# A nanobody against a bacterial DUF1425 domain-containing protein

The target is a bacterial DUF1425 domain-containing protein, and the binder is a nanobody, a single antibody domain of 114 residues. DUF stands for "domain of unknown function". Every structure and every binding outcome below was computed, and no experiment stands behind any of them. Residues are numbered sequentially along each chain, so the nanobody numbers do not follow an antibody scheme.

Target sequence: MNKGLVLACLLLGLSACAPHTGGIMISSTGEVRVDNGSFHSDVDVSAVTTQAEAGFLRARGTIISKSPKDQRLQYKFTWYDINGATVEDEGVSWKSLKLHGKQQMQVTALSPNATAVRCELYVREAISN

Starting nanobody: QVQLVESGGGLVQAEGSLRLSCLVSGDFSGYYNMGWYRQAPGKQREFVARISFSGRTYYADSVRGRFTISKDNSKKTLYLQMGSLQPEDTAVYYCRLAGFHDYWGQGTQVTVSS

Predicted structure:
């Protein structure tokens, strides 16, 4: 008796490829990661800096278009304490940004609390919906 | 799409050891920060350990010296070796990948009896 050819299927192997993602990360300590070189040919991100502000840290970075076309991007800052633990990360949302061709735009964030000592800026292609 | 499946949880005596595994399915590049979090009943989820995409490891003070995070890219698996377990380590343990996207597993229960 067949066990059923059921099919087990493979339905899954097709559970949809994730949307193609392009992204750049730069940390306040200078670490850089690029997820997709094609994205990097169109978008660049400056060094990320932090400054003390009333017991918190203010981060700044600049997102730069290298393309003549408009781009819909998202960005997020993630923060870490001295132990490398994430600081209030679950409540942080991606922010949307439209960047016209060859424009650049500074983005900033204030750390969620006084325990943060460094951050990472993530920039990615906007994900629909 | 990336999915995370934890395994290796269970009941263990105090001072015992347990190894958790997190299998990553889908396209896994290794460009994510990978970590473990835990949530005891009635408490907020808390950070346990993280391994960055560069391989540097970080630990919560409460587990430093007792737990070791590691990964095996060829098996697409993240590990948490837990030693000297105590009743206060009892929680649901979650695997997380964070970076250009944020993925969580469904959790695995660890119960440490005295």

The site on the target was a strand surface bordered by loops. The strands supplied Gly23 to Met25, Arg33 to Asp35, Lys76, Thr78, Tyr80, Arg118, Glu120 and Tyr122 to Arg124. The loops supplied Asn83 to Thr86, Asp89, Glu90, Trp94 and Ile127. It was therefore a mixed surface, with positive and negative side chains set among greasy and aromatic ones.

In the starting model, the binder's Phe100, in CDR3, lay against target residues Gly23, Ile24, Met25, Asp35 and Tyr122. Binder Arg96 and Arg45 formed salt bridges with target Asp89 and Glu90. Binder Tyr31 and Phe53 both lay against target Arg33, and binder Asn33 hydrogen-bonded to target Tyr80 and Glu120.

Each candidate below was built on the current lead, meaning the best design up to that point, and was compared with it.

1. The first candidate carried two replacements, phenylalanine in place of Tyr31 in CDR1 and tyrosine in place of Phe53 in CDR2. Both old side chains rested on target Arg33. The pair was predicted to strengthen binding, and the candidate became the current lead. Phe31 kept Arg33 and added Val34, while Tyr53 touched Met25 and Arg33 and hydrogen-bonded to Glu31 and Glu120. The hydroxyl gained at position 53 probably helped, though the two changes were not separated.

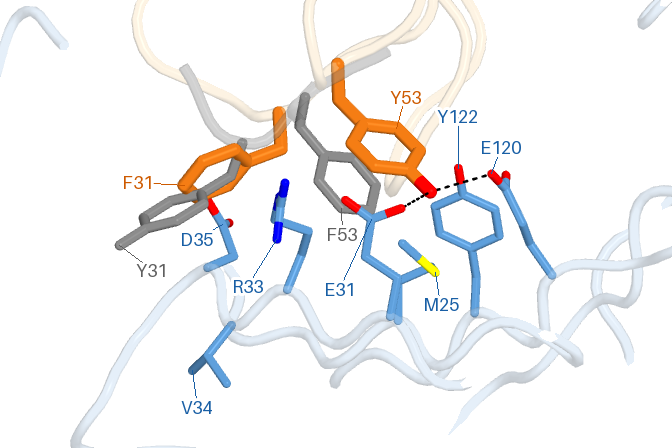
With old side chains in gray, new ones in orange and the target in blue, this close-up shows phenylalanine in place of Tyr31 and tyrosine in place of Phe53 near target Arg33, Val34 and Glu120. In every panel, a dashed line is a polar contact in that particular model; the discussion ignores those that don't recur across predictions.

2. Next came threonine in place of Asp27 in CDR1 and histidine in place of Tyr58 in CDR2. Asp27 had only a slight contact with target His20, whereas Tyr58 lay against Gly84 in a target loop. The candidate was predicted to bind more weakly, so the lead stood. The model gave no placement reliable enough to read new contacts from. Histidine is smaller than tyrosine and may have covered the loop less well, but the pair leaves the cause open.

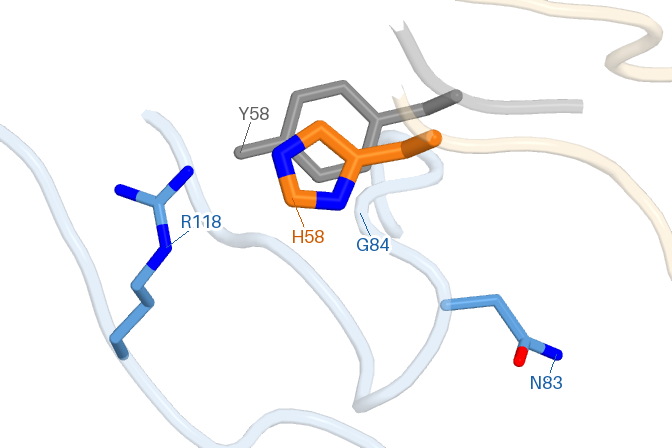
This close-up shows histidine in place of Tyr58 near target Asn83, Gly84 and Arg118.

3. This candidate put phenylalanine in place of Tyr53 and alanine in place of Arg96 in CDR3. Tyr53 touched target Met25 and Arg33 and hydrogen-bonded to Glu31 and Glu120; Arg96 had no lasting contact in this lead. The pair was predicted to destabilize the complex by a large margin, and the lead was kept. No trustworthy pose emerged. Phenylalanine cannot replace the hydrogen bonds of the tyrosine hydroxyl, which may be part of the loss, but the share due to Arg96 is unknown.

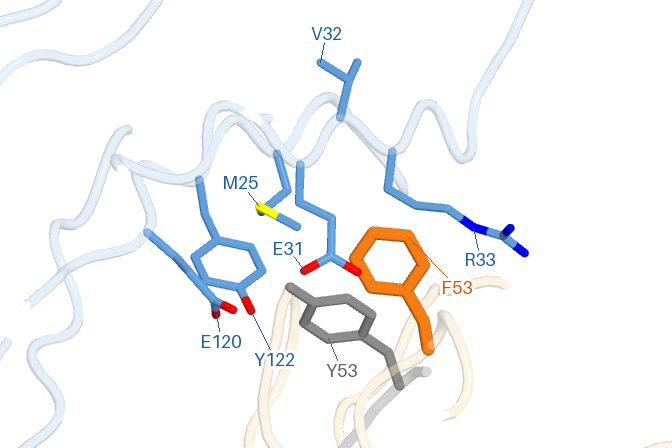
This close-up shows phenylalanine in place of Tyr53 near target Met25, Glu31, Arg33 and Glu120.

4. Two CDR1 replacements followed, leucine in place of Phe31 and aspartate in place of Asn33. Phe31 lay against target Arg33 and Val34, and Asn33 hydrogen-bonded to Tyr80, Glu120 and Tyr122. Computed binding went up, and this candidate became the new lead. The binder's Asp33 formed a salt bridge with the target's Arg33, though it also sat near like-charged Glu120. Leu31 touched Arg33 and Asp35, and its backbone hydrogen-bonded to Arg33. Elsewhere, Phe100 gained contact with Arg33 and Asp102 a salt bridge with Lys76, while Tyr53 lost Met25. Opposite charges meeting at Arg33 are a likely reason, although Leu31 arrived at the same time.

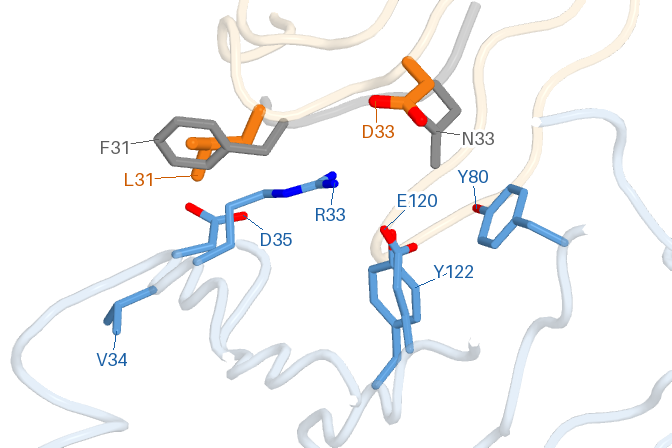
This close-up shows leucine in place of Phe31 and aspartate in place of Asn33 near target Arg33, Asp35, Tyr80 and Glu120.

5. Here tyrosine was placed in place of Asp33 and also in place of Gly99 in CDR3. Asp33 held the salt bridge to target Arg33, and Gly99 lightly touched Trp94 and Tyr122. A large predicted loss followed, and the lead did not change. The new contacts could not be read with confidence. Tyrosine carries no negative charge to pair with Arg33, which may have contributed, as may the bulk added where there had been only glycine.

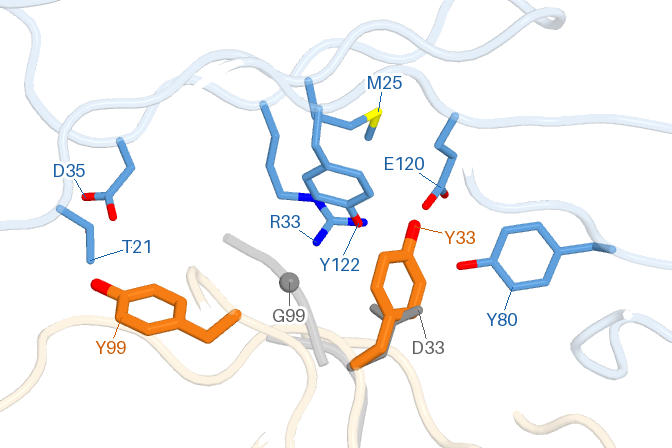
This close-up shows tyrosine in place of Asp33 and of Gly99, laid onto the earlier design's pose, near target Arg33, Tyr80, Glu120 and Tyr122.

6. The next pair was phenylalanine in place of Leu31 and arginine in place of Tyr53. Leu31 touched target Arg33 and Asp35 and used its backbone to hydrogen-bond to Arg33; Tyr53 also rested on Arg33. The candidate was predicted to bind far more weakly, and the lead was retained. Phe31 kept only a faint contact with Asp35, while Arg53 lay against Arg33. Phe100 lost Arg33 and Trp104 lost Glu90, though Tyr58 gained Asn83. Two positive charges side by side probably repelled each other, with Phe31 as a possible second cause.

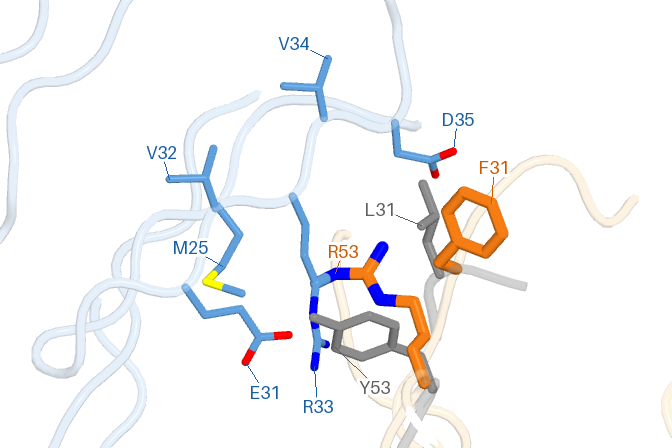
This close-up shows phenylalanine in place of Leu31 and arginine in place of Tyr53 near target Arg33, Val34 and Asp35.

7. Phenylalanine again took the place of Leu31, this time with aspartate in place of Arg96. Leu31 had the same contacts with target Arg33 and Asp35 as before. Arg96 formed a salt bridge with Asp89, although it sat near like-charged Lys76. Computed binding went down steeply, leaving the lead as it was. The complex could not be placed reliably. Aspartate at 96 would bring a negative charge towards negative Asp89, a plausible cause that the change at 31 keeps from being certain.

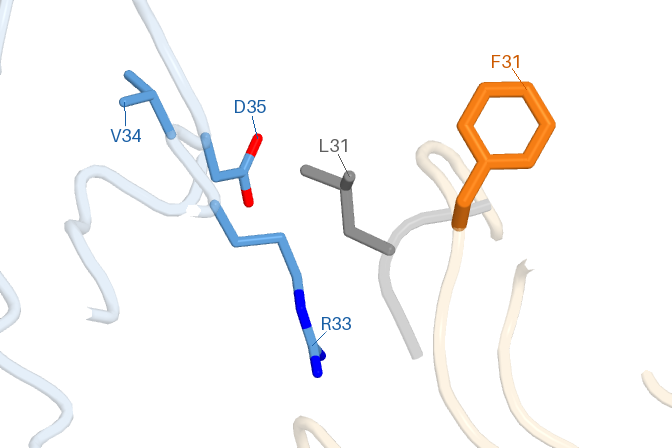
This close-up shows phenylalanine in place of Leu31, laid onto the earlier design's pose, near target Arg33, Val34 and Asp35.

8. This candidate had histidine in place of Arg50 in CDR2 and isoleucine in place of Phe100. Arg50 lay against target Tyr80 and hydrogen-bonded to the backbone of Gly84, despite having Arg118 nearby. Phe100 covered Gly23, Ile24, Met25, Arg33, Asp35 and Tyr122, and its backbone hydrogen-bonded to Arg124. The pair was predicted to weaken binding greatly, and the lead remained. No dependable set of new contacts was available. Isoleucine is greasy but lacks an aromatic ring, so it may have filled the site less well; the part played by His50 is unresolved.

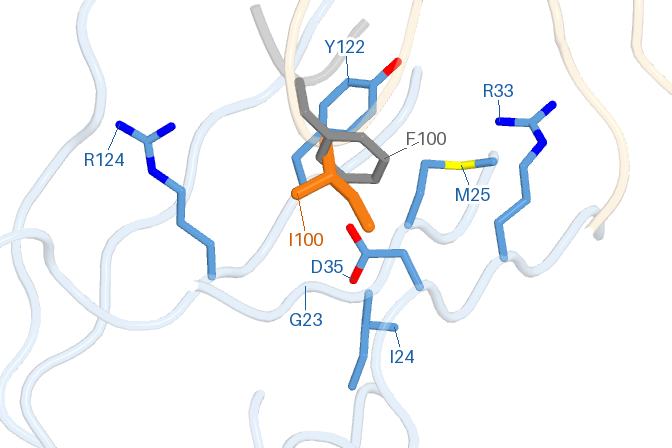
This close-up shows isoleucine in place of Phe100 near target Gly23, Ile24, Met25, Asp35 and Tyr122.

9. A single replacement came next, tyrosine in place of Arg96. The arginine's main contact was its salt bridge with target Asp89, with Lys76 close by. The change was predicted to destabilize the complex severely, and the lead stayed in place. The modelled pose was too uncertain to interpret. Because nothing else was altered, the loss belongs to this position, and the likeliest reason is that neutral tyrosine cannot form the salt bridge.

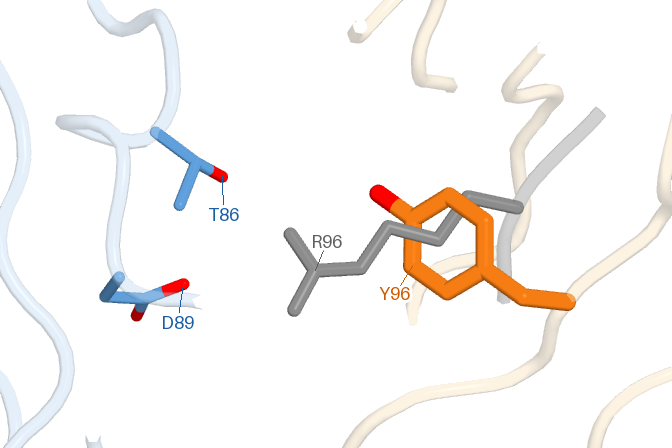
This close-up shows tyrosine in place of Arg96 near target Thr86 and Asp89.

10. Tyrosine was then put in place of Leu31, together with methionine in place of Gly99. Leu31 touched target Arg33 and Asp35, and Gly99 made slight contact with Trp94 and Tyr122. The predicted loss was large, and the lead held. Again, the model offered no firm view of the new side chains. Both newcomers are bulkier than the residues they replaced and may have crowded the interface, but the result does not show which mattered more.

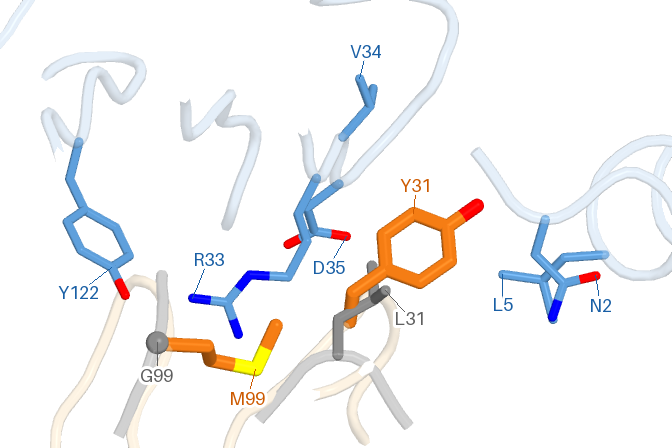
This close-up shows tyrosine in place of Leu31 and methionine in place of Gly99 near target Arg33, Val34, Asp35 and Tyr122.

11. Two arginines were changed together, with methionine in place of Arg50 and histidine in place of Arg96. Arg50 touched target Tyr80 and hydrogen-bonded to the backbone of Gly84, while Arg96 formed the salt bridge with Asp89. Computed binding went down by a wide margin, so the lead was carried on. The new pose was not resolved with confidence. Methionine cannot make a hydrogen bond like arginine's, and histidine is a less dependable positive charge, so either change could have contributed.

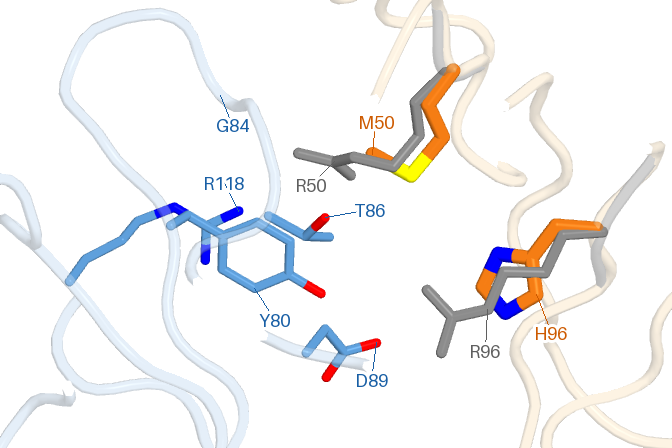
This close-up shows methionine in place of Arg50 and histidine in place of Arg96, laid onto the earlier design's pose, near target Tyr80, Gly84, Asp89 and Arg118.

12. Isoleucine in place of Tyr53 was tested alone. In the current lead, the tyrosine lay against target Arg33. The candidate was predicted to bind much more weakly, and the lead was not replaced. Its contacts could not be assigned reliably. The loss can be placed at position 53, where isoleucine offers neither an aromatic ring to rest on arginine nor a polar hydroxyl.

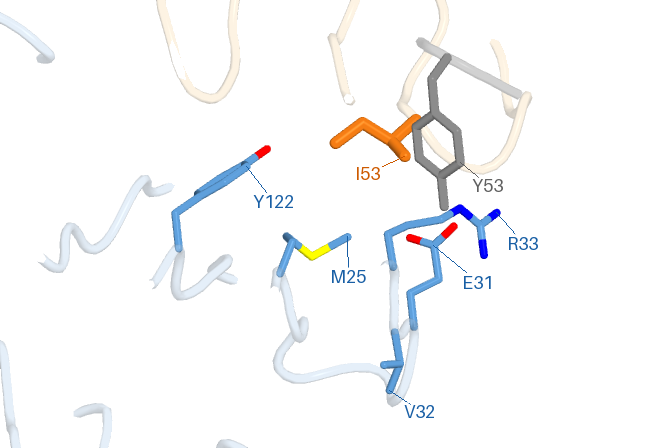
This close-up shows isoleucine in place of Tyr53 near target Met25, Glu31, Arg33 and Tyr122.

13. Tryptophan in place of Ala98, in CDR3, was also a lone replacement. The alanine had no lasting contact with the target. The change was predicted to stabilize the complex by a large margin, and the candidate became the current lead. Trp98 hydrogen-bonded to target Tyr80 and lay against Thr86. Tyr58 and Arg64 both gained contacts with Asn83, while His101 lost Ile127 and Asp102 lost its salt bridge with Lys76. The likely reason is that a large aromatic side chain with a polar group reached target residues that alanine could not.

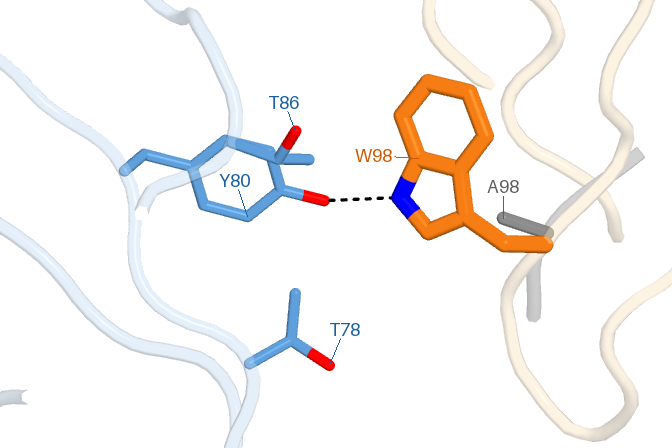
This close-up shows tryptophan in place of Ala98 near target Thr78, Tyr80 and Thr86.

14. The same position was changed again, with threonine in place of Trp98. The tryptophan supplied the hydrogen bond to target Tyr80 and the contact with Thr86. Binding was predicted to weaken greatly, and the lead was unchanged. Thr98 made no lasting contact with the target. Asp102 was no longer close to like-charged Asp89, a relief that evidently did not compensate. Threonine is polar but small, so lost reach is the probable cause.

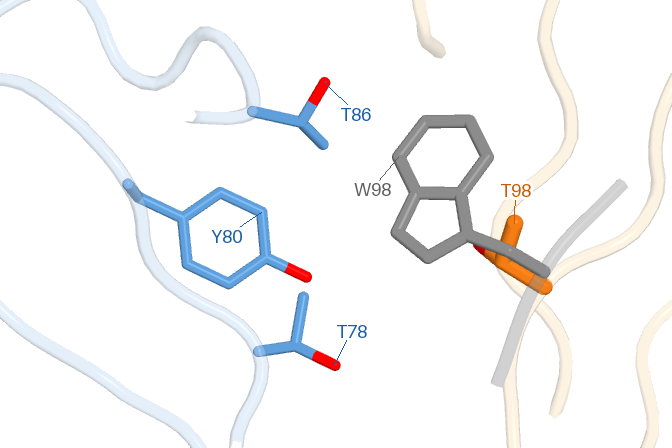
This close-up shows threonine in place of Trp98 near target Thr78, Tyr80 and Thr86.

15. Threonine in place of Asp33 was combined with tyrosine in place of Phe100. Asp33 held the salt bridge to target Arg33, and Phe100 covered the strand residues from Gly23 to Met25 along with Arg33, Asp35 and Tyr122. A large predicted loss resulted, and the lead was kept. Tyr100 nevertheless kept most of that surface and added hydrogen bonds to Asp35 and to the backbones of Gly23 and Met25. Tyr32, Tyr53 and His101 gained contacts too. Thr33 only grazed Tyr80 and Tyr122, so the missing salt bridge is a reasonable suspect, but the contacts do not settle the matter.

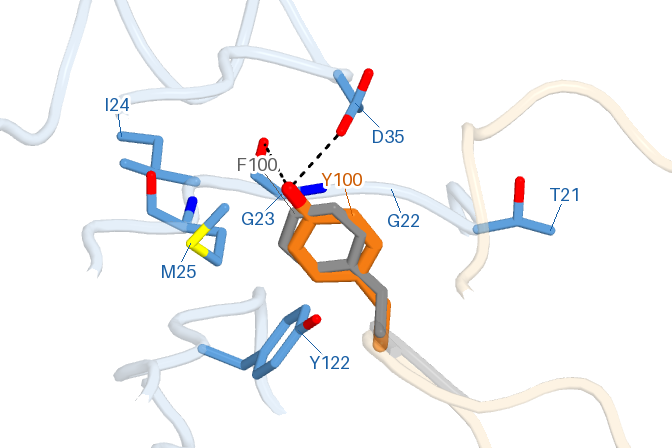
This close-up shows tyrosine in place of Phe100 near target Gly23, Ile24, Met25, Asp35 and Tyr122.

16. Glutamate in place of Tyr58 was tried by itself. The tyrosine lay against target Asn83 and Gly84. The candidate was predicted to bind far more weakly, and the lead stood. Glu58 still touched both residues, but the neighbouring Arg50 lost its hydrogen bond to the backbone of Gly84. That loss may be part of the answer; the listed contacts do not explain so large a drop.

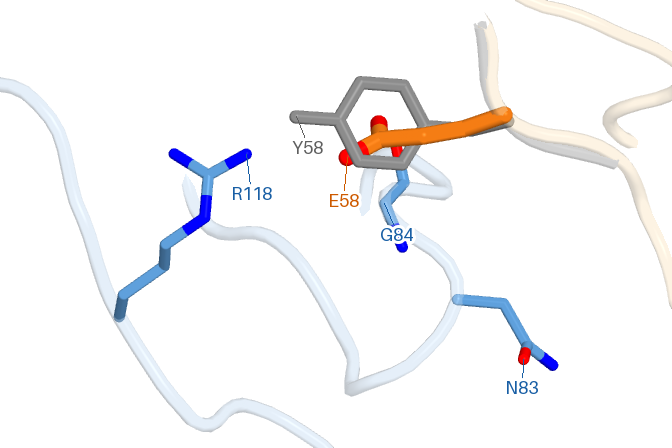
This close-up shows glutamate in place of Tyr58 near target Asn83, Gly84 and Arg118.

17. Asparagine in place of Phe100 was another single replacement. The phenylalanine still covered Gly23, Ile24, Met25, Arg33, Asp35 and Tyr122 on the target, with a backbone hydrogen bond to Arg124. Computed binding went down sharply, and the lead was retained. No secure pose was found. This result ties the loss to position 100, where a small polar side chain probably could not cover the greasy and aromatic surface.

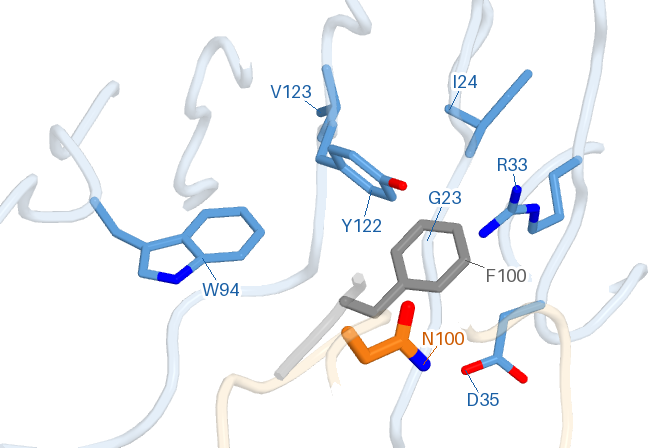
This close-up shows asparagine in place of Phe100, laid onto the earlier design's pose, near target Gly23, Ile24, Asp35 and Tyr122.

18. Asparagine in place of Tyr58 was paired with leucine in place of His101 in CDR3. Tyr58 touched target Asn83 and Gly84, and His101 hydrogen-bonded to Arg124. The pair was predicted to destabilize the complex strongly, and the lead remained. The binder shifted in the model: Asn58 kept only Gly84, Leu101 touched Thr21, Arg50 lost its hydrogen bond to Gly84, and Phe100 lost Arg33. Leucine cannot make histidine's hydrogen bond, and asparagine is smaller than tyrosine, so both may have mattered.

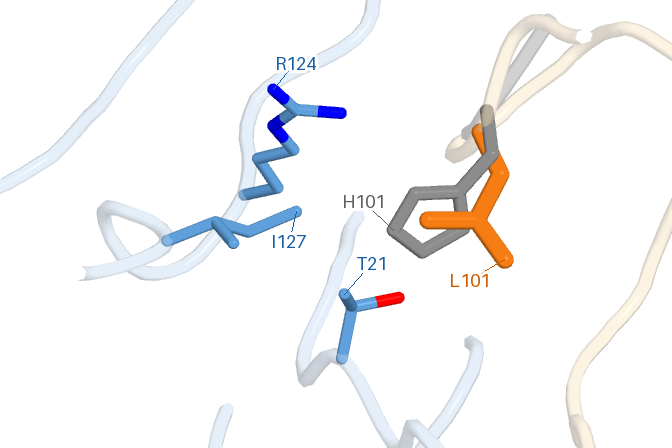
This close-up shows leucine in place of His101 near target Thr21, Arg124 and Ile127.

The overall best was the candidate with Trp98. It differed from the starting nanobody by leucine in place of Tyr31, aspartate in place of Asn33, tyrosine in place of Phe53 and tryptophan in place of Ala98. It was predicted to bind far more tightly than the start, in a confidently modelled pose.

Final nanobody: QVQLVESGGGLVQAEGSLRLSCLVSGDFSGLYDMGWYRQAPGKQREFVARISYSGRTYYADSVRGRFTISKDNSKKTLYLQMGSLQPEDTAVYYCRLWGFHDYWGQGTQVTVSS

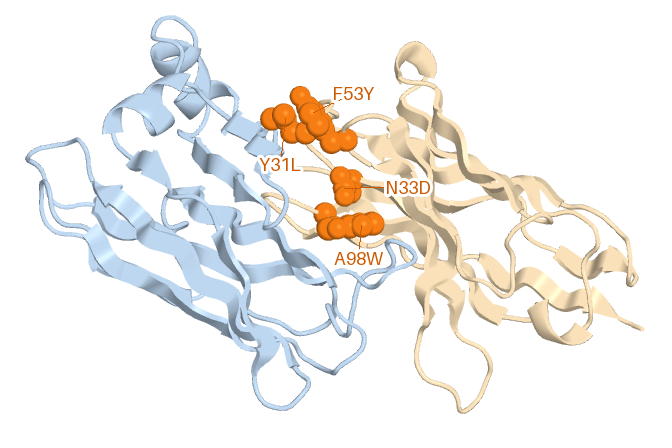
The whole final complex is shown with the target in pale blue, the binder in pale orange and the side chains that differ from the start as orange spheres.

What does this target want from a binder? The predictions favored a large aromatic residue at the centre of CDR3. Phe100 covered the strand surface around Gly23 to Met25 and Tyr122, and asparagine alone was costly there. Isoleucine and tyrosine also accompanied large losses, but only in pairs. Position 98 favored tryptophan, which reached Tyr80 and Thr86; alanine and threonine were both far weaker in direct comparisons.

Charge had to match locally. Arg96 faced Asp89, and neutral tyrosine alone cost a great deal. Near the target's Arg33, the predictions favored aspartate at binder position 33 and tyrosine at position 53. The case for Asp33 rests on paired changes, whereas isoleucine alone showed that Tyr53 matters. Arginine at 53, which set like charges together, came with a large loss, though in a pair.

Tyr58 suited the loop at Asn83 and Gly84, and glutamate alone was much weaker even with those contacts kept. Arg50, Gly99 and His101 are best left alone for now, since they were changed only in pairs that lost. Leu31 belongs to the best design, but its own contribution was never isolated. Arg45, Phe47 and Trp104, in the framework, touched the loop at Ala85 and Glu90 and were never varied.

The predictions therefore favor keeping broad aromatic cover and matched charges, and avoiding small polar residues at 98 and 100. Changing one position at a time would show which of the paired effects are real.